User: A methionine on one helix of this target, an HMA domain-containing protein from Actinomycetota, is ringed by side chains from all three CDR loops of a nanobody.

Target: MTTTQIFKASGLHCSSCSMLITMAVEELDGVKAVACNHATGETVVMFDHDAVSAAQIRAAILEAGYAAELVH

Starting nanobody: DVQLVESGGGLVQPGGSLRLSCAASGDISSFNAVGWYRQAPGKQRELVATIFSDGNIYYADSVKGRFTISRDNAKNTVYLQMNSLRPEDTAVYYCNAAKQESEFSITRYWGQGTLVTVSS

Backbone model:
Amino acid sequence: MTTTQIFKASGLHCSSCSMLITMAVEELDGVKAVACNHATGETVVMFDHDAVSAAQIRAAILEAGYAAELVH
Amino acid sequence: DVQLVESGGGLVQPGGSLRLSCAASGDISSFNAVGWYRQAPGKQRELVATIFSDGNIYYADSVKGRFTISRDNAKNTVYLQMNSLRPEDTAVYYCNAAKQESEFSITRYWGQGTLVTVSS
Repeated sequence: MTTTQIFKASGLHCSSCSMLITMAVEELDGVKAVACNHATGETVVMFDHDAVSAAQIRAAILEAGYAAELVH
Repeated sequence: DVQLVESGGGLVQPGGSLRLSCAASGDISSFNAVGWYRQAPGKQRELVATIFSDGNIYYADSVKGRFTISRDNAKNTVYLQMNSLRPEDTAVYYCNAAKQESEFSITRYWGQGTLVTVSS
């Protein structure tokens, strides 16, 4: 089942930052689409929550070097 | 369109070194990111190292201090120097070039992969 969640990433200053986040999150099985705005840090992820979790997505953003939190 | 051909994989002992090369059919300076991914048997593909067009370089934590990515624009080639290799580095390594077409669209080109096996 596909869901969409928004994460706020911190410390982005350029397009390479948002591209890195996009590339890292896209590699997770079950992720369908990623859009990261480098100006705001807003990262919209569409994923199959049976295949990947929000915690795994957050961990991928952290491994890319950026603090991330789920937006409520 | 763009073809990427990896070379340099092989069997190596733990603690050894290998240098991977990725030859591109097009101008690699035109891409927003060029780099290396790897996929071990039974695992998801992971990003290993990337050079971005703005000069930023990313390394996965698992390879920092051991792997060095570089490129030679005159030869249209990207390199991955892998030192202090461990059994956990065993994987098929893929070259990747990425172009950001818009704020929300990235086009990726992949090589066929080169196998690296680290075993005693």

Model: That is the target's M19, with both chains numbered sequentially rather than by an antibody scheme. Every structure and outcome here is computed, with no lab measurement behind it.

User: The binder's Y58, in CDR2, rests on the target's L20 and A64 and hydrogen-bonds to its E63 backbone. Is Y58R predicted to retain less affinity than the starting design?

Model: Yes, less. No reliable binding mode emerges. A flexible, charged arginine probably covers that nonpolar patch less well than a ring.

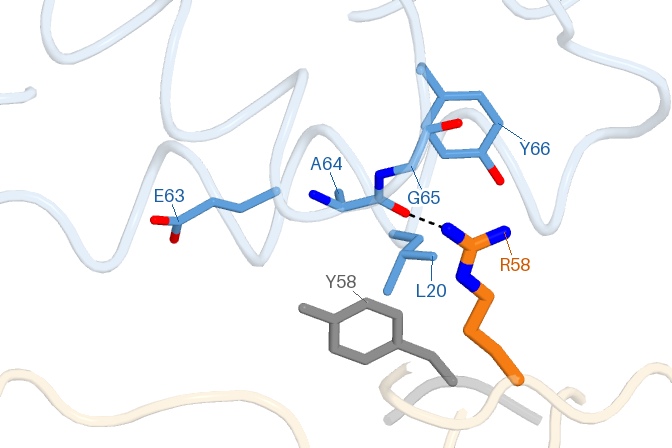
Y58R near the target's L20, E63 and A64, with the old side chain gray, the new one orange and target residues blue. In every panel, a dashed line is a polar contact in that particular model; a bond that most other predictions lack is treated as absent in the text.

User: The binder's A33, in CDR1, sits against the target's M19 and M23. Would predicted binding suffer with A33M?

Model: Yes, badly. The model cannot place the binder with confidence, which suggests too little room for a long side chain.

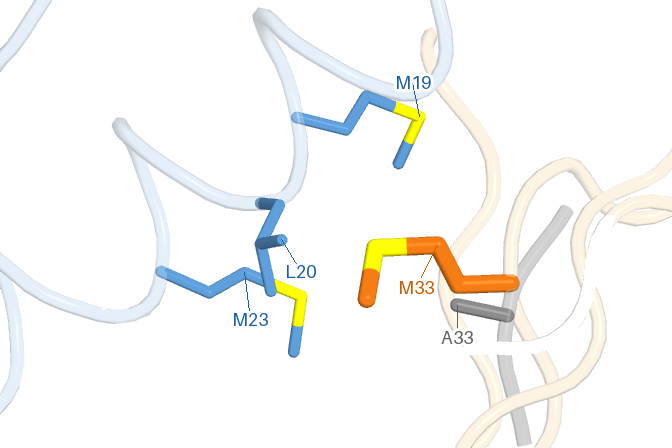
A33M beside the target's M19, L20 and M23.

User: Back at the binder's Y58, over the target's L20, E63 and A64, is Y58H a stronger or weaker binder in the model?

Model: Neither, about on par, so Y58 stays. Histidine loses the hydrogen bond but still covers L20 and A64, so a flat ring may supply most of what is needed.

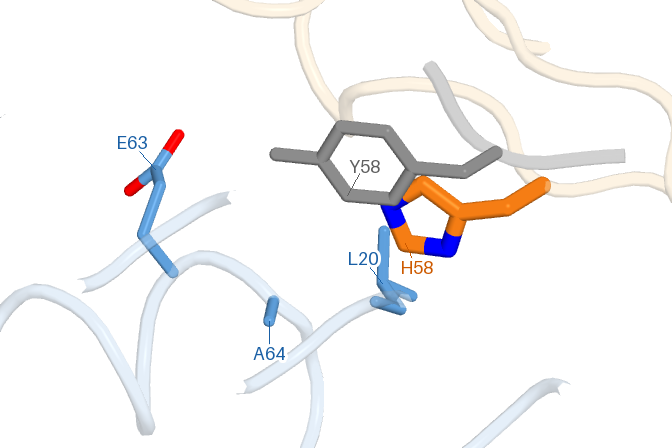
Y58H with the target's L20, E63 and A64.

User: In CDR2, F52 lies on the target's S16, M19 and L20, and D54 hydrogen-bonds to S16. Does F52W+D54N retain less predicted affinity?

Model: Yes, far less, and its placement is uncertain. Tryptophan may crowd the helix, or asparagine may partner S16 less well; the pair cannot be separated.

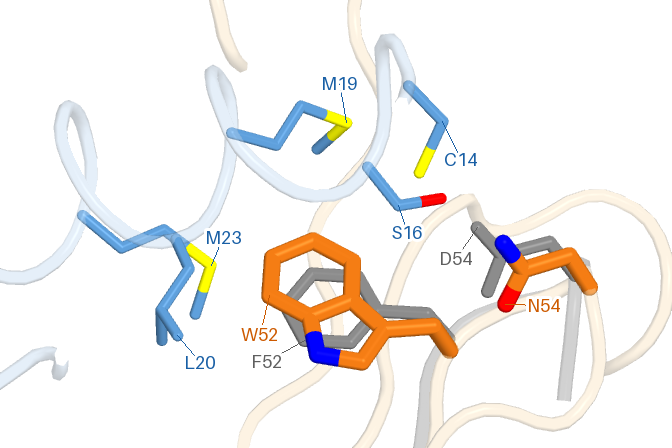
F52W+D54N near the target's S16, M19, L20 and M23.

User: R108, in CDR3, forms salt bridges with the target's E26 and E27, touches M23 and hydrogen-bonds to its backbone. Would modelled binding suffer with R108K?

Model: No, it would improve, making this the running best. Lysine keeps the salt bridges and lets go of M23. A smaller head group may fit more easily, though the contacts alone don't explain the gain.

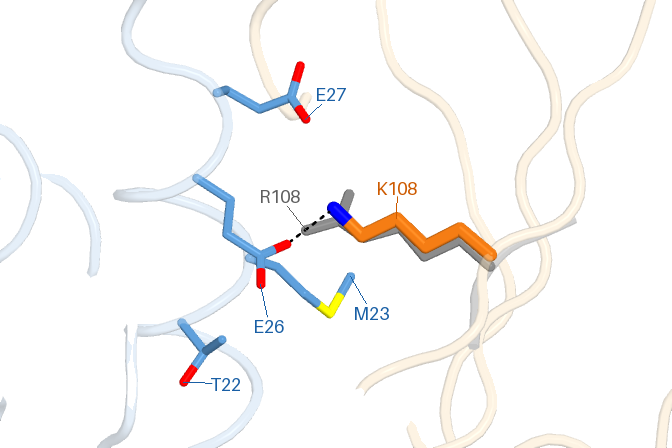
R108K facing the target's M23, E26 and E27.

User: Also in CDR3, E103 only grazes the target's A35, C36 and N37, while F104 leans on A35. Is E103I+F104W predicted to be stronger or weaker?

Model: Stronger, and both mutations carry forward. I103 settles onto A35, C36 and N37, and W104 spreads over the target's A33, V34, A35 and V44. The binder's Q100 also meets M19. Fuller nonpolar coverage of the strands probably helps, though neither mutation can claim sole credit.

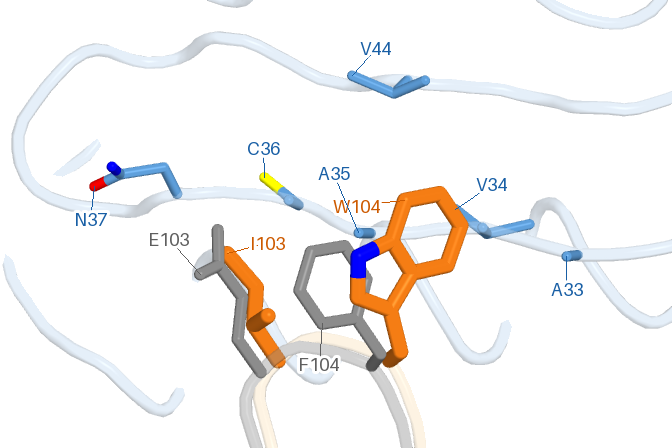
E103I+F104W over the target's A33 to N37 and V44.

User: With the binder's W104 on those strands and Y58 on the target's L20 and A64, does Y58V+W104V retain less computed affinity than the running best?

Model: Yes, much less, with no dependable model of the complex. Valines are probably too short to cover what the rings did, but either mutation could be responsible.

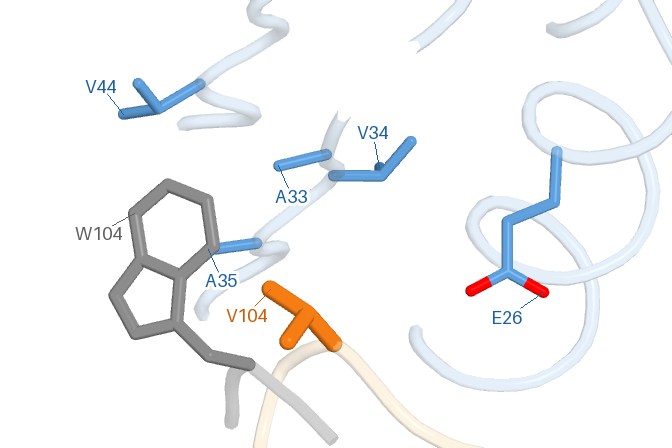
W104V near the target's A33, V34, A35 and V44.

User: N56, in CDR2, hydrogen-bonds to the target's S16, and K99, in CDR3, just brushes M19. Would predicted binding suffer with N56F+K99N?

Model: No, it would improve, and this becomes the running best. F56 lies against S16 and L20, while N99 stays peripheral. Burying more of L20 is a plausible reason, although the mutations come together.

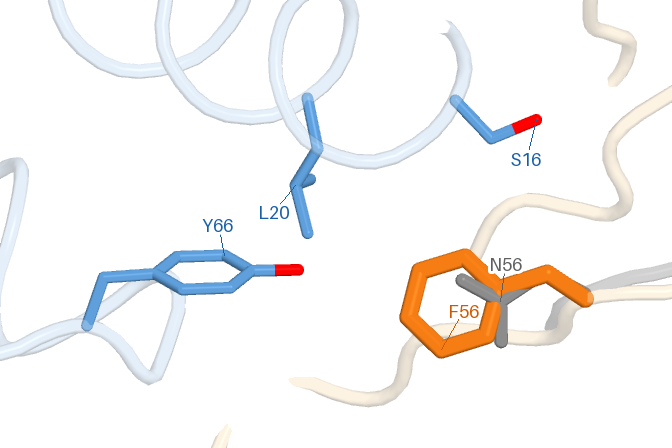
N56F beside the target's S16, L20 and Y66.

User: The binder's Y58 contacts the target's L20, A64 and E63 backbone, and W104 covers the strands. Is Y58I+W104L stronger or weaker in the model?

Model: Far weaker, with no trustworthy arrangement. These side chains are larger than valine, yet the outcome is similar, hinting that at least one position needs a broad ring.

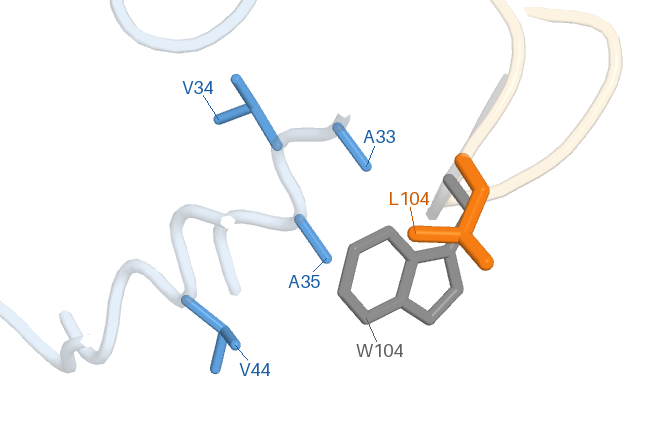
W104L near the target's A33, V34, A35 and V44.

User: The binder's F52 now touches the target's S16, M19, L20 and M23, and Y58 still bonds to the E63 backbone. Is F52Y+Y58F expected to retain less affinity?

Model: Yes, less. Both rings keep their packing, but the hydrogen bonds from the binder's positions 58 and 61 to E63 disappear. That loss could be the cost, as could a new hydroxyl in the largely nonpolar surroundings of 52.

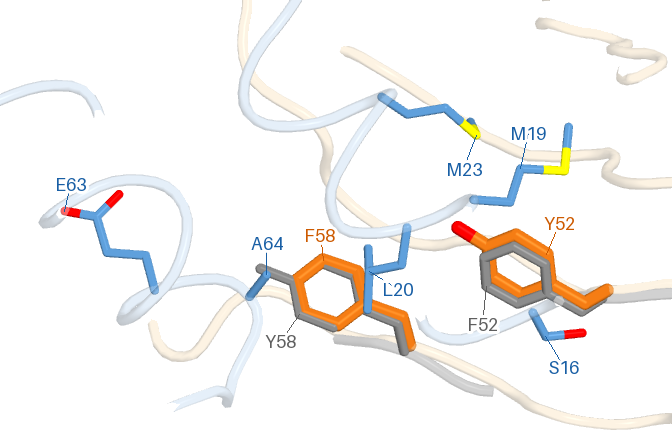
F52Y+Y58F with the target's S16, M19, L20, M23, E63 and A64.

User: The binder's A33 remains against the target's M19 and M23. Would predicted binding suffer with A33I?

Model: Yes, severely, and the docking becomes uncertain. Branched isoleucine fares like unbranched methionine, so size is the likely problem.

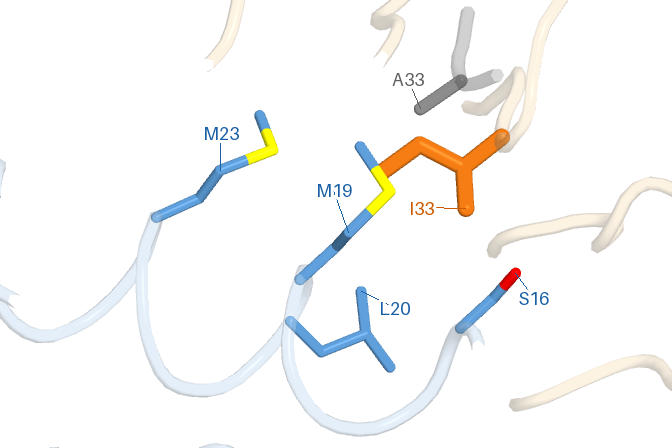
A33I beside the target's M19, L20 and M23.

User: Where the binder's F52 spans the target's S16, M19, L20 and M23, is F52L a stronger or weaker predicted binder?

Model: Much weaker. Leucine keeps S16 and L20 but misses both methionines, and the binder's F56 slips off S16. Methionines pack well against aromatic faces, so being nonpolar is apparently not enough here.

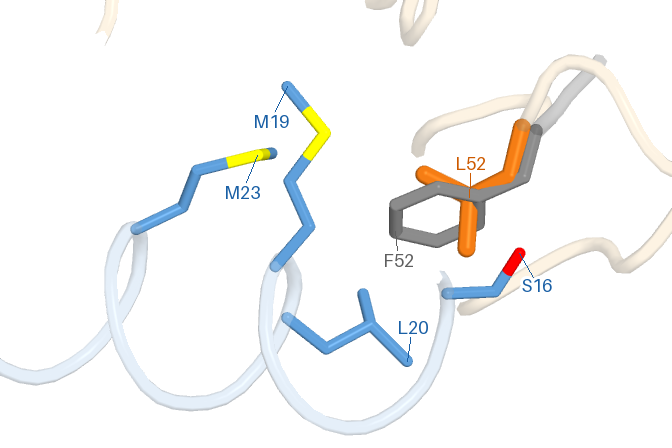
F52L with the target's S16, M19, L20 and M23.

User: With the binder's F52 on that helix and K108 paired with the target's E26 and E27, does F52Q+K108Q retain less modelled affinity?

Model: Yes, far less, and no convincing complex forms. A ring and a charge go together. Given F52L, losing the ring might suffice, so this says little about 108.

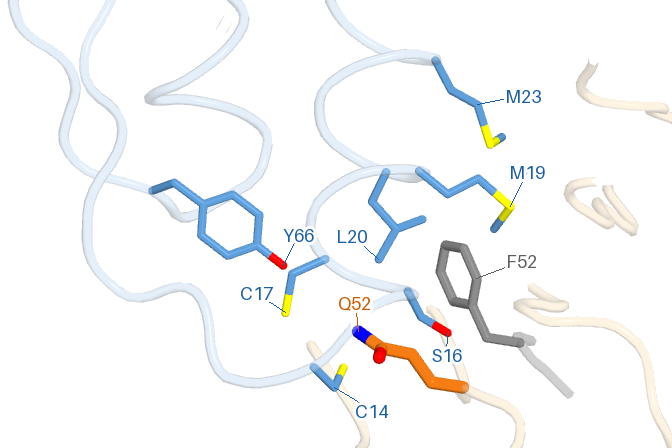
F52Q near the target's S16, M19, L20 and M23.

User: The binder's F56 rests on the target's S16 and L20, and N99 skims M19. Would computed binding suffer with F56N+N99S?

Model: Yes, it would. N56 regains its hydrogen bond to S16 but leaves L20, while S99 remains marginal. This favors the ring at 56 as the source of the earlier gain, without isolating it.

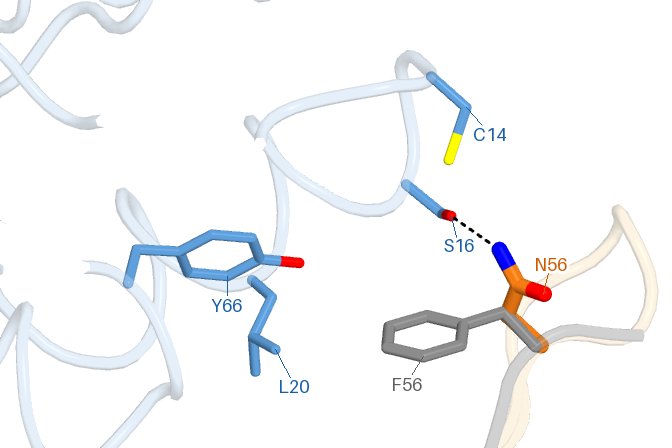
F56N beside the target's S16, L20 and Y66.

User: The binder's A33 touches the target's M19 and M23, and D54 bonds to S16. Is A33T+D54N predicted to be stronger or weaker?

Model: Far weaker. The nanobody docks differently, with N54 bonding to the target's T4 and touching M46, and T33 only grazing the target's A33. Crowding at the binder's position 33 would fit the earlier variants, but D54N may contribute.

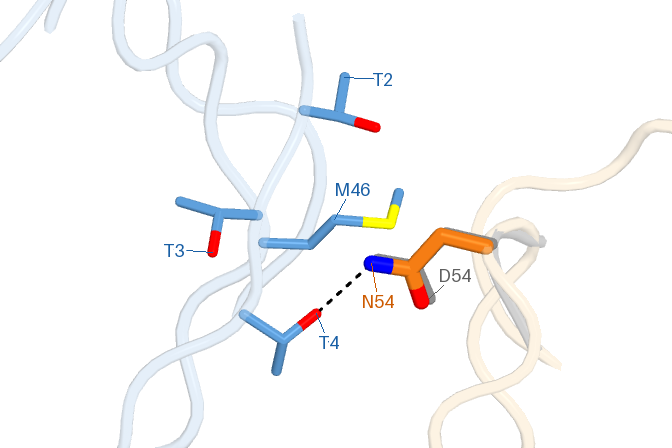
D54N near the target's T4 and M46, with the old binder laid onto the new pose.

User: The binder's K108 forms salt bridges with the target's E26 and E27. Does K108H retain less predicted affinity?

Model: No, about the same, and lysine stays. Histidine hydrogen-bonds to E26, and the binder's L47 picks up M23. A full positive charge seems dispensable when a polar contact remains.

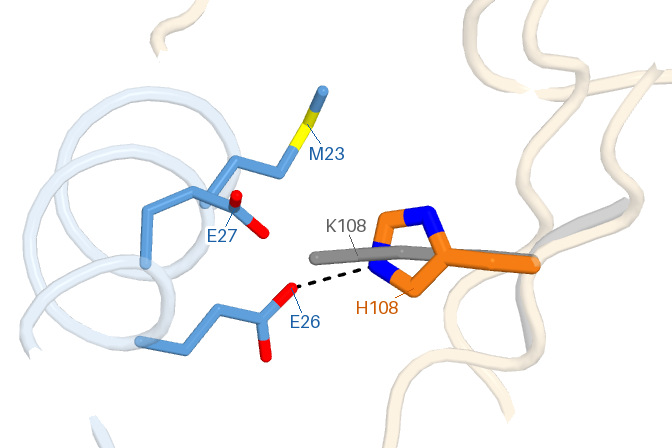
K108H facing the target's M23, E26 and E27.

User: The binder's I103 lies on the target's A35, C36 and N37. Would modelled binding suffer with I103G?

Model: Yes. Glycine hardly reaches the strand, which suggests that isoleucine's packing contributes. Glycine may also loosen the loop.

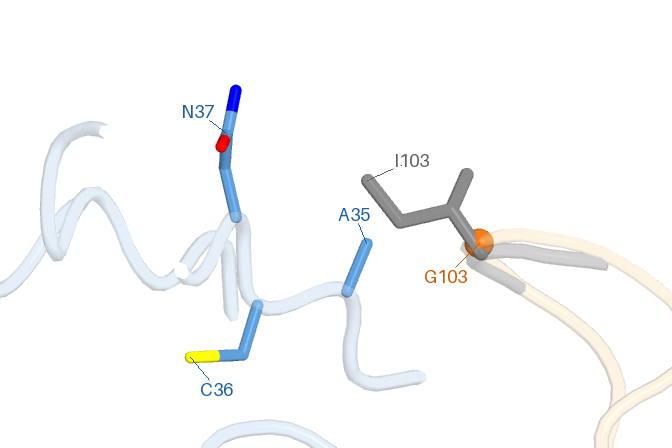
I103G over the target's A35, C36 and N37.

User: In CDR3, Q100 touches the target's M19, and I103 covers that strand. Is Q100W+I103L a stronger or weaker binder in the model?

Model: Much weaker. W100 reaches the target's S18 as well as M19, but L103 has no lasting contact. Tryptophan may displace the loop, or leucine's branching may suit the strand poorly.

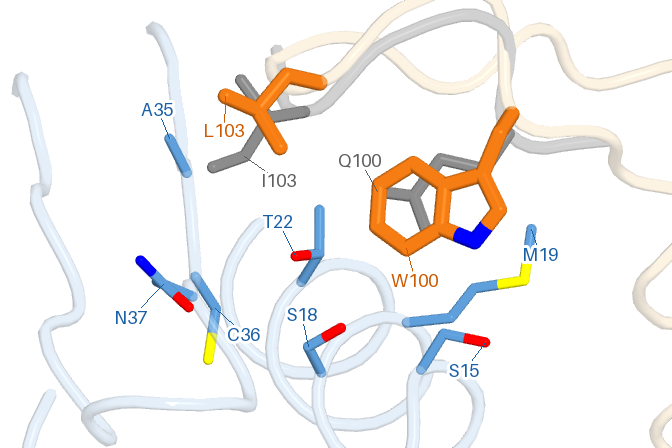
Q100W+I103L near the target's S18, M19 and A35 to N37.

User: Which design comes out best overall?

Model: The one carrying N56F+K99N+E103I+F104W+R108K. It is predicted to bind far better than the start, with a confidently modelled interface.

Its sequence: DVQLVESGGGLVQPGGSLRLSCAASGDISSFNAVGWYRQAPGKQRELVATIFSDGFIYYADSVKGRFTISRDNAKNTVYLQMNSLRPEDTAVYYCNAANQESIWSITKYWGQGTLVTVSS

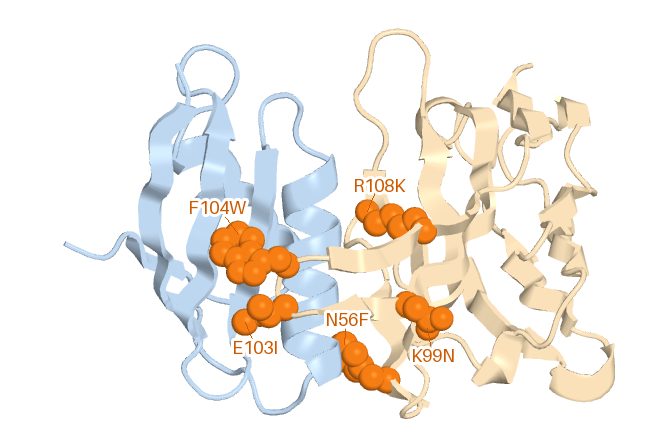
The whole final complex, with the target pale blue, the binder pale orange and side chains that differ from the start as orange spheres.

User: What does this target want from a binder?

Model: The predictions favor close nonpolar packing around the target's M19, L20 and M23, with tiny alanine at the binder's position 33 and phenylalanine at 52. They favor rings over L20 too: phenylalanine at 56, on evidence from paired mutations, and tyrosine or histidine at 58. On the target's strands they favor the binder's I103 and W104, though tryptophan is never changed alone. By the target's E26 and E27, lysine or histidine serves at 108. The binder's D54 is worth keeping for its bond to S16, although both variants lacking it carry another mutation.

The predictions argue against bulk at the binder's position 33, leucine at 52, arginine at 58 and glycine at 103. They also disfavor replacing the rings at 58 and 104 together with aliphatic side chains, and combining tryptophan at 100 with leucine at 103.